Side-chain requirements of a nanobody designed against ribose 5-phosphate isomerase B

The nanobody covers a surface of bacterial ribose 5-phosphate isomerase B made up of helix, strand and loop residues. The helical part presents alanine, threonine and histidine alongside charged side chains, while the strands contribute an aspartate and a valine. Every structure and every verdict on binding here comes from computation rather than experiment.

Target sequence: MRTVLLASDHAGFEMKKTLLAHLESRGFDVVDHGTHSTESCDYPVLAHKLCEAVKHTGCTGILICGTGIGVSITANRHAEIRAALCFTELHARLARRHNNANVLCLGARMTGTELAGAIVDAFLETRFEGGRHQRRLDMIQQRT

Starting nanobody: EVQLVESGGGLVQAGGSLRLSCVASGIGSNVDYAAWYRQPPGNERDWVATILRDRLTYADSVKGRFTVSRDNAKNTLYLQMNSLEPEDTATYYCWDLVQLIWGQGTLVTVSS

The predicted pose of the binder on its target:
């Protein structure tokens, strides 16, 4: 059984609940790191928590905020994280195939429920191609 | 509040064995999502093994020598360490994925 890590701020809370049910219906084991209500909260806190969990487990993470942009920026501050903000299934497939993305970012205000499910499915079912793409991933860590 | 308490560390000769325990307590605690880490003296914490419900994974350096198991009735995670080497000397920590908390650690010293 494959484990998926979820987190969102308040703006993404309802989408997170929908995606949690979607993932469980598909046989995934889901760990929800919050938020757990619609009460306003700071998305960087949730994003850092999820990224720490991804680092320690190697599980795929999903982060949701209003636009997805803030959680994407925050997540990519972590050296071990390759977060991809996706608006379409093709973004998700290519982020996996070419970039070995390990965290999916979504904007709850920008993405309908059915599309969000399709993006999540595409992200989770697509494998990294390796090869020349691995060389470019190695260059991302080279800050010279 | 969830707490993790490791035990079972001690001094052992090279080639020997030890079994470490990590007891989880507190409301909502379990050992379904956990990991073992170790911190050699003067070094950073290194990943040892992870349990995610039915899935177990191990660092290459311990494969075949270390085994993770759990007893859900006792809320306890175990690390069975066999064929110990001096390089296995470290403080061993358990880590809970759900709460993102660490135990206090238990020291294992492997003498040559």
């Amino acid at each position: 059984m494959r484990t998926v890590l979820l987190a969102s701020d308040h703006a993404g809370f309802e989408m997170k609940k929908t995606l949690l049910a979607h993932l469980e219906s598909r046989g995934f084991d889901v760990v929800d790191h919050g938020t757990h209500s619609t009460e306003s909260c700071d998305y960087p806190v949730l994003a850092h928590k999820l990224c720490e969990a991804v680092k320690h487990t190697g599980c795929t993470g999903i982060l949701i905020c209003g636009t997805g942009i803030g959680v994407s920026i925050t997540a990519n501050r972590h050296a071990e994280i390759r977060a991809a903000l996706c608006f379409t299934e093709l973004h998700a497939r290519l982020a996996r195939r070419h970039n070995n993305a390990n965290v999916l970012c979504l904007g709850a205000r920008m993405t309908g429920t059915e599309l969000a499910g399709a993006i999540v499915d595409a992200f989770l079912e697509t494998r990294f191609e390796g090869g020349r793409h691995q060389r470019r991933l190695d260059m991302i860590q080279q800050r010279t | 509040e969830v707490q993790l308490v490791e035990s079972g560390g001690g001094l052992v000769q090279a080639g020997g064995s030890l079994r470490l325990s990590c007891v989880a307590s507190g409301i909502g605690s379990n050992v379904d999502y956990a990991a073992w880490y170790r911190q050699p003296p003067g070094n950073e914490r290194d990943w040892v093994a992870t349990i995610l419900r039915d899935r177990l994974t191990y660092a290459d350096s311990v494969k075949g020598r270390f085994t993770v198991s759990r007893d859900n009735a006792k809320n306890t995670l175990y690390l069975q360490m066999n064929s110990l080497e001096p390089e296995d000397t470290a403080t061993y920590y358990c880590w809970d994925l759900v709460q993102l908390i660490w135990g206090q650690g238990t020291l294992v010293t492997v003498s040559s």

Numbering is sequential along each chain and follows no antibody scheme, and residues belong to the binder unless assigned to the target. In the starting model, Tyr33 of CDR1 and Arg53 of CDR2 meet target Asp29. Trp95, Leu97 and Leu100 of CDR3 gather around target Ala53, and framework residues Tyr37 and Trp102 lie against target His56.

1. The predicted effect of Arg53→Asn is strongly unfavorable for binding. The CDR2 arginine rests against target Asp29 and forms a salt bridge with it, whereas the mutant cannot be placed reliably on the target. A shorter, neutral amide probably cannot replace that charge pairing.

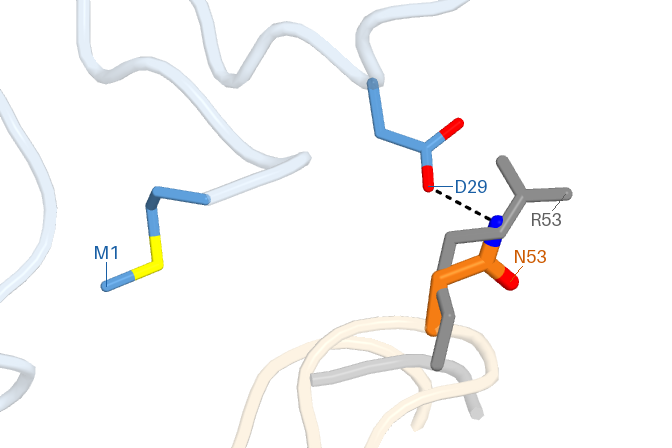
Arg53→Asn, with the old side chain in gray, the new one in orange, and target Met1 and Asp29 in blue. Only one of the repeated predictions is pictured each time, with dashes for its possible hydrogen bonds; the text follows the consensus of the predictions, so the two can differ.

2. Binding is modelled for Trp95→Ser, which hurts it severely. The broad indole in CDR3 spans target Ala53, His56 and Thr57, and with serine no dependable binding mode emerges. The small polar side chain presumably leaves this helical patch uncovered.

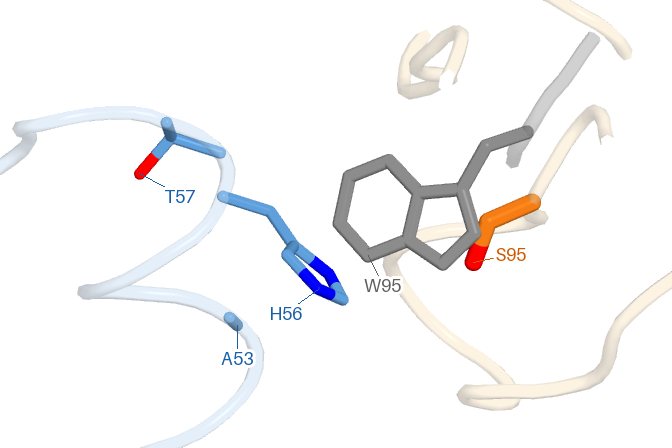
Trp95→Ser beside target Ala53, His56 and Thr57.

3. In this binder, Arg53→Gly together with Trp95→Tyr greatly reduces predicted binding. Glycine removes the salt bridge to target Asp29, and tyrosine offers the helix a smaller ring than tryptophan. The mutant's placement is uncertain, and the cost cannot be divided between the two mutations.

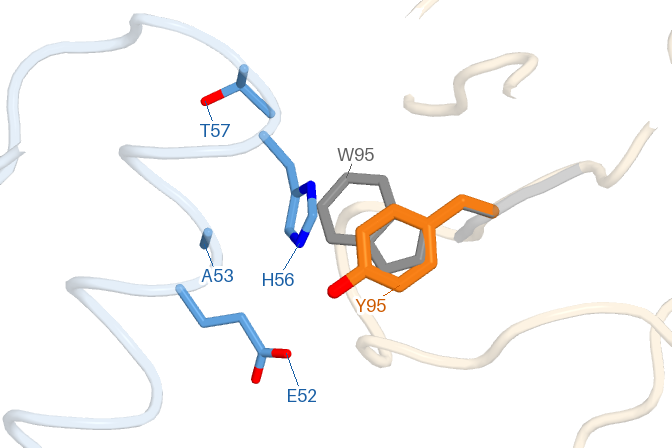
Trp95→Tyr laid onto the earlier design's pose, with target Glu52, Ala53, His56 and Thr57.

4. Carrying Tyr33→Phe, the binder is predicted to be badly impaired compared with the best design so far. The CDR1 tyrosine contacts target Asp29 and Val31 and hydrogen-bonds to the aspartate. Phenylalanine retains the ring yet yields no convincing complex, which suggests that the hydroxyl matters.

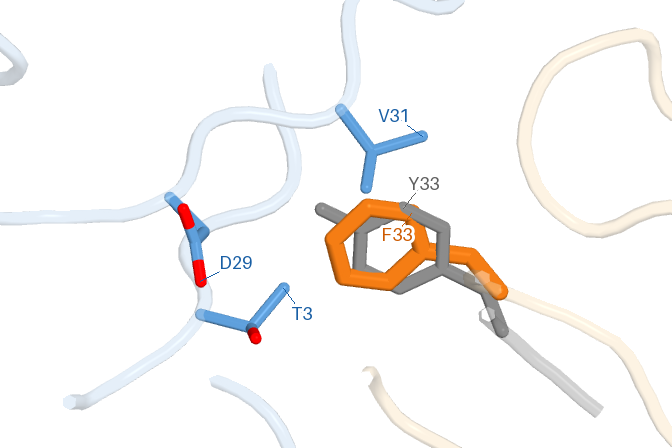
Tyr33→Phe near target Thr3, Asp29 and Val31.

5. Relative to the best design so far, Leu97→Gly makes the computed interaction much weaker. This CDR3 leucine nestles against target Leu5, Ala53 and Thr57, while the glycine mutant has no well-defined position. Lost nonpolar surface and a more flexible loop may both contribute.

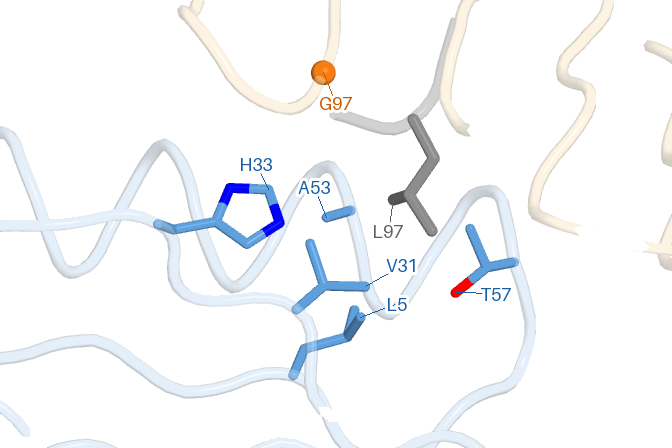
Leu97→Gly among target Leu5, Val31, His33, Ala53 and Thr57.

6. With Leu100→Tyr installed, the nanobody is expected to be a far inferior binder. The CDR3 leucine lies against target His33, Lys49 and Ala53, and the mutant cannot be positioned with confidence. A long, rigid aromatic side chain may be too large for that space.

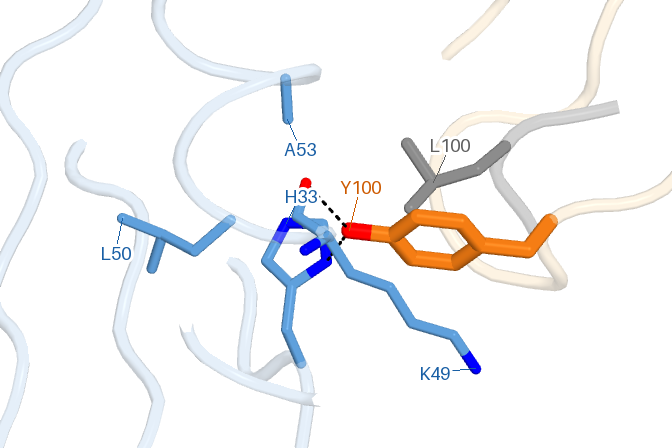
Leu100→Tyr with target His33, Lys49, Leu50 and Ala53.

7. For Asp32→Asn combined with Gln99→Glu, the predicted effect is favorable, and this mutant becomes the best design so far. Position 32 in CDR1 has no persistent target contact before or after. In CDR3, Gln99 also has none, but Glu99 forms a salt bridge with target Lys49. Elsewhere, the Val98 backbone gains a hydrogen bond to target His33, and Tyr37 loses its bond to the backbone of target His56. The new charge pair is a plausible explanation, although neither mutation is tested alone.

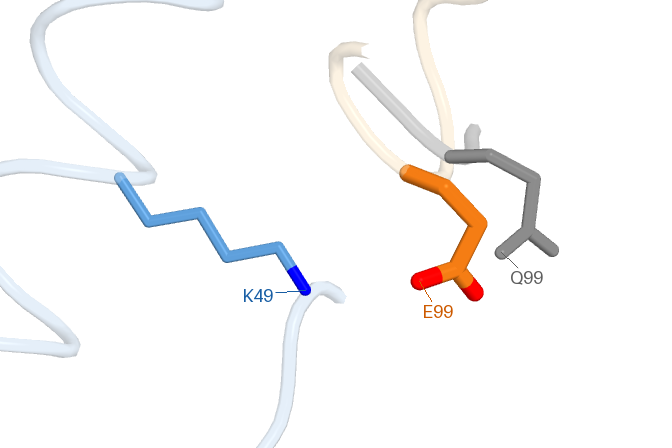
Gln99→Glu and target Lys49.

8. Binding is computed for Tyr33→Arg, which hurts it. Arginine keeps the contact with target Val31 and replaces the hydrogen bond to target Asp29 with a salt bridge. The Leu97 backbone gains a hydrogen bond to target His33, but that histidine loses its packing with Leu97 and its bond to Val98. The bridge from Glu99 to target Lys49 also disappears, so a locally attractive pairing seems to come at the expense of CDR3.

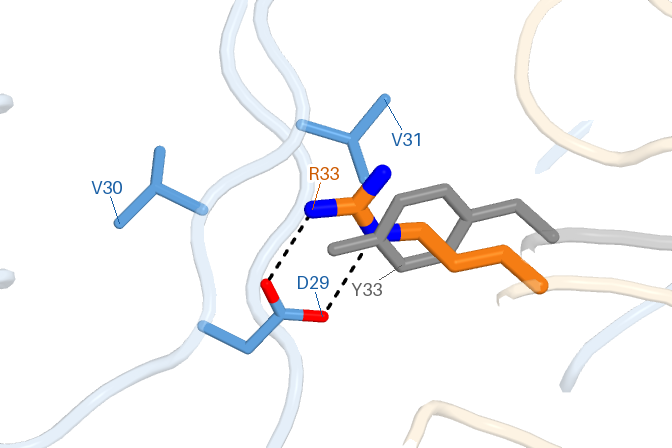
Tyr33→Arg alongside target Asp29, Val30 and Val31.

9. In this binder, Tyr33→Glu sharply reduces predicted binding. The tyrosine's packing and hydrogen bond give way to a complex too uncertain to interpret. Glutamate lacks the ring and would bring a negative charge close to target Asp29, making repulsion likely.

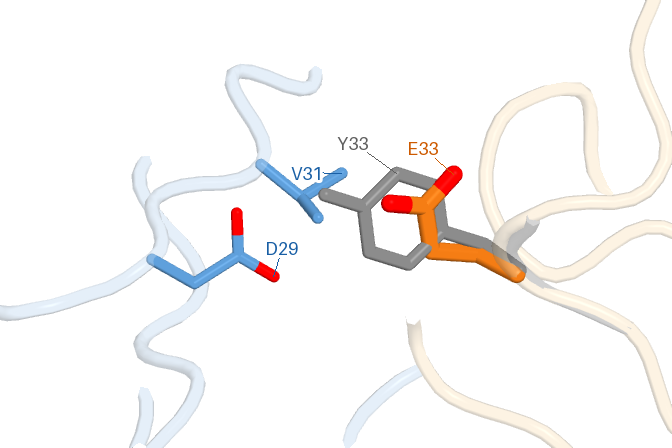
Tyr33→Glu superimposed on the earlier design's pose, with target Asp29 and Val31.

10. Carrying Leu97→Tyr and Leu100→Arg, the binder is heavily impaired in modelled binding. In the best design so far, Leu97 touches target His33, Ala53 and Thr57, and Leu100 touches target Lys49 and Ala53. The mutant finds no reliable orientation. Crowding by either larger side chain, or repulsion between the arginine and target Lys49, could be responsible.

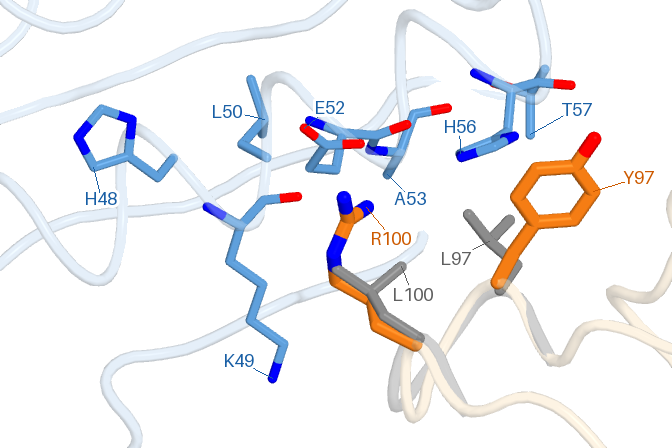
Leu97→Tyr and Leu100→Arg laid onto the earlier design's pose, near target Lys49, Glu52, Ala53, His56 and Thr57.

11. Relative to the best design so far, Leu100→Tyr, now alongside Asn32 and Glu99, makes the predicted interaction far weaker. Leucine sits against target Lys49 and Ala53, whereas tyrosine again leaves the binding mode unresolved. The same result in two backgrounds points to a poor local fit for the ring.

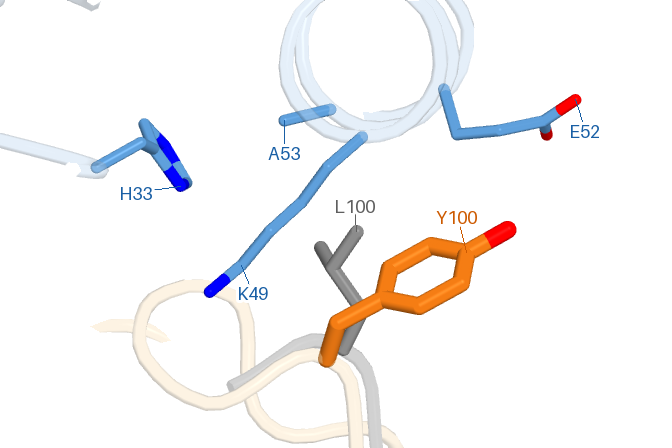
Leu100→Tyr beside target His33, Lys49, Glu52 and Ala53.

12. With Leu97→Val installed, the nanobody is predicted to be a superior binder, and the mutation is carried forward. Leucine reaches target His33, Ala53 and Thr57, while valine keeps only the threonine, which Leu52 of CDR2 now touches too. These contacts do not readily explain the gain. Taken with the glycine mutant, the result suggests that position 97 needs a nonpolar side chain but prefers a compact one.

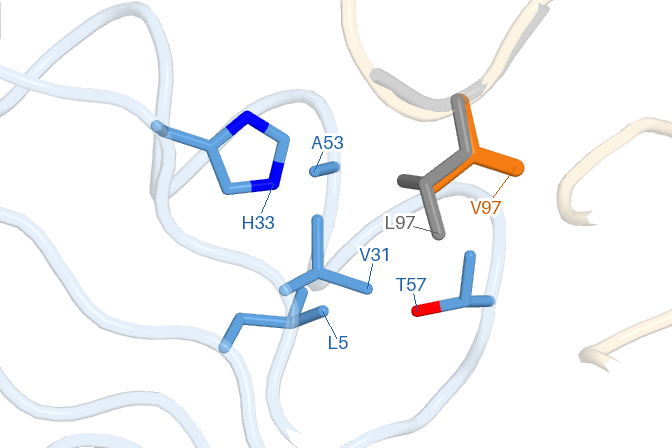
Leu97→Val amid target Leu5, Val31, His33, Ala53 and Thr57.

13. The computed effect of Tyr33→Met is highly unfavorable for binding. Tyrosine engages target Asp29 and Val31, but methionine gives no trustworthy arrangement of the two proteins. As with phenylalanine, nonpolar bulk without a hydrogen-bond donor appears insufficient.

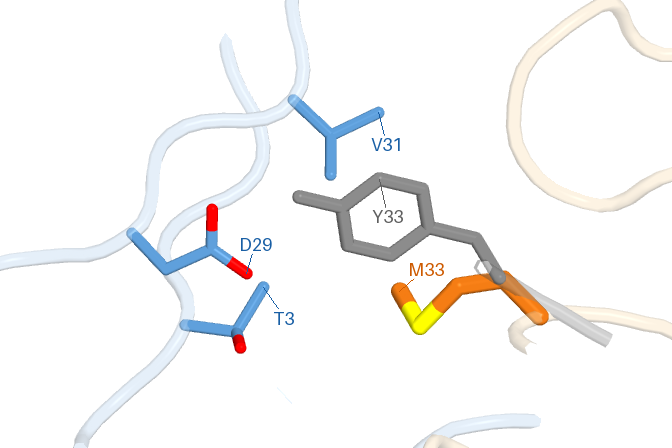
Tyr33→Met with target Thr3, Asp29 and Val31.

14. Binding is modelled for Leu100→Met, which hurts it greatly. Methionine contacts target Lys49, Glu52 and Ala53, just as leucine now does, but Trp102 loses its hold on target His56. The longer, flexible chain may disturb neighboring packing, though the contacts hardly account for so large a loss.

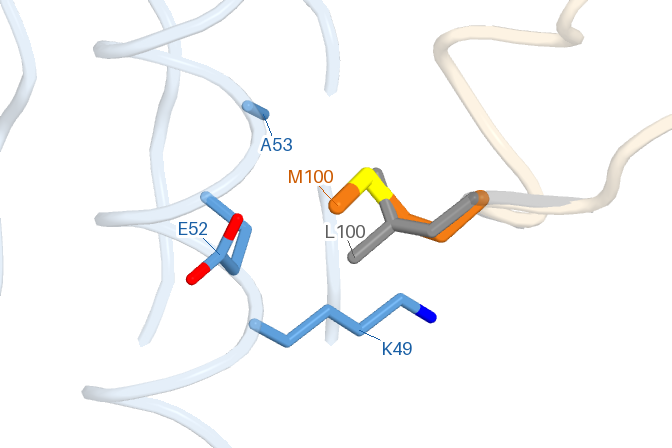
Leu100→Met next to target Lys49, Glu52 and Ala53.

15. In this binder, Leu100→Val boosts predicted binding and is retained. Valine stays against target Lys49 and Glu52 but gives up target Ala53, with which Trp95 regains contact. Meanwhile, Leu52 no longer packs against target Thr57. A shorter side chain may let the tryptophan settle onto the helix, consistent with the poorer predictions for methionine and tyrosine here.

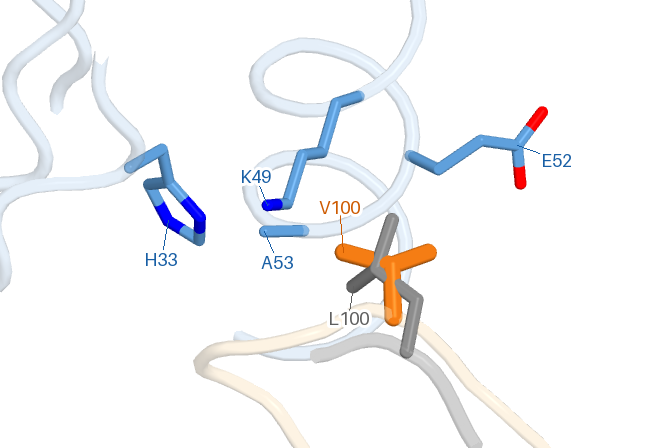
Leu100→Val near target His33, Lys49, Glu52 and Ala53.

16. Carrying Arg53→Trp, the binder is impaired in predicted binding relative to the best design so far. The salt bridge is gone, and the indole only grazes target Met1 and Asp29. Arg55 gains a hydrogen bond to the backbone of target Met1, apparently too little to make up for the lost charge pair.

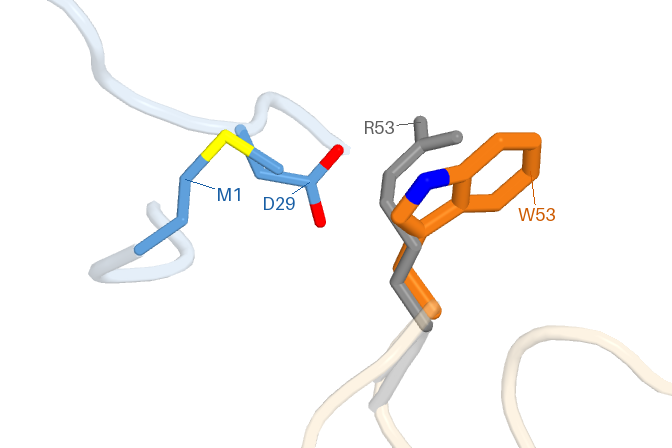
Arg53→Trp with target Met1 and Asp29.

17. Relative to the best design so far, Thr50→Pro with Leu52→Tyr makes the modelled interaction much weaker. In CDR2, proline loses the threonine's faint contact with target His56. Tyrosine leans on target Thr3, where leucine merely brushes target Thr3, Thr57 and Cys59. Tyr37 shifts its hydrogen bond from the side chain of target His56 to its backbone, Val98 meets target Val31, and Glu99 loses its bridge to target Lys49. Either proline's backbone constraint or tyrosine's bulk could cause this rearrangement.

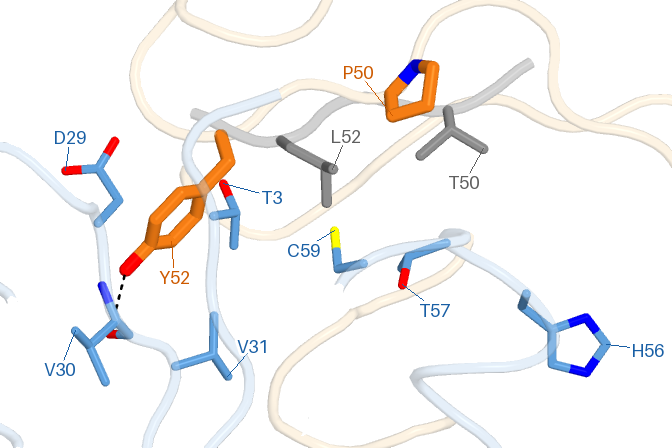
Leu52→Tyr and Thr50→Pro with target Thr3, Val31, His56, Thr57 and Cys59.

The best design overall is mutant 15, which carries Asp32→Asn, Leu97→Val, Gln99→Glu and Leu100→Val. It is predicted to bind far better than the starting nanobody, and its interface is modelled with confidence.

Final sequence: EVQLVESGGGLVQAGGSLRLSCVASGIGSNVNYAAWYRQPPGNERDWVATILRDRLTYADSVKGRFTVSRDNAKNTLYLQMNSLEPEDTATYYCWDVVEVIWGQGTLVTVSS

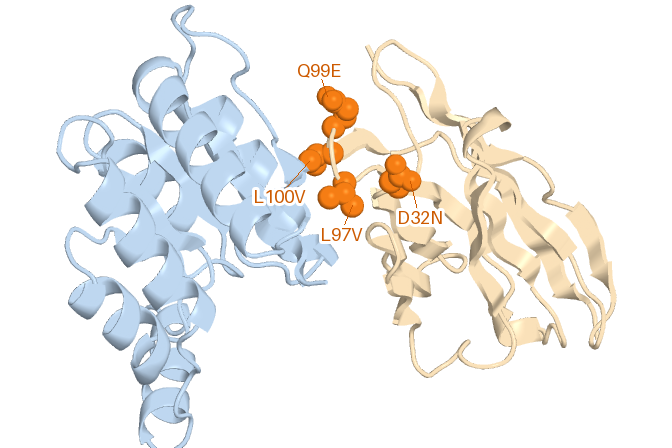
The final complex, with the target in pale blue, the binder in pale orange, and side chains that differ from the start as orange spheres.

Against this target, the predictions favor Tyr33 and Arg53 on the strand side, supplying a ring for target Val31 and both a hydroxyl and a positive charge for target Asp29. On the helical side they favor the broad ring of Trp95 over target Ala53, His56 and Thr57, with compact, branched nonpolar side chains at 97 and 100. An acidic residue at 99 appears to suit target Lys49, although its benefit is seen only together with Asn32. Tyr37 and Trp102 against target His56, and the Val98 backbone bond to target His33, complete the interface but are not probed by mutation. The predictions disfavor the tested replacements of Tyr33 and Arg53, serine at 95, glycine at 97, long or aromatic side chains at 100, and the combination of Pro50 with Tyr52.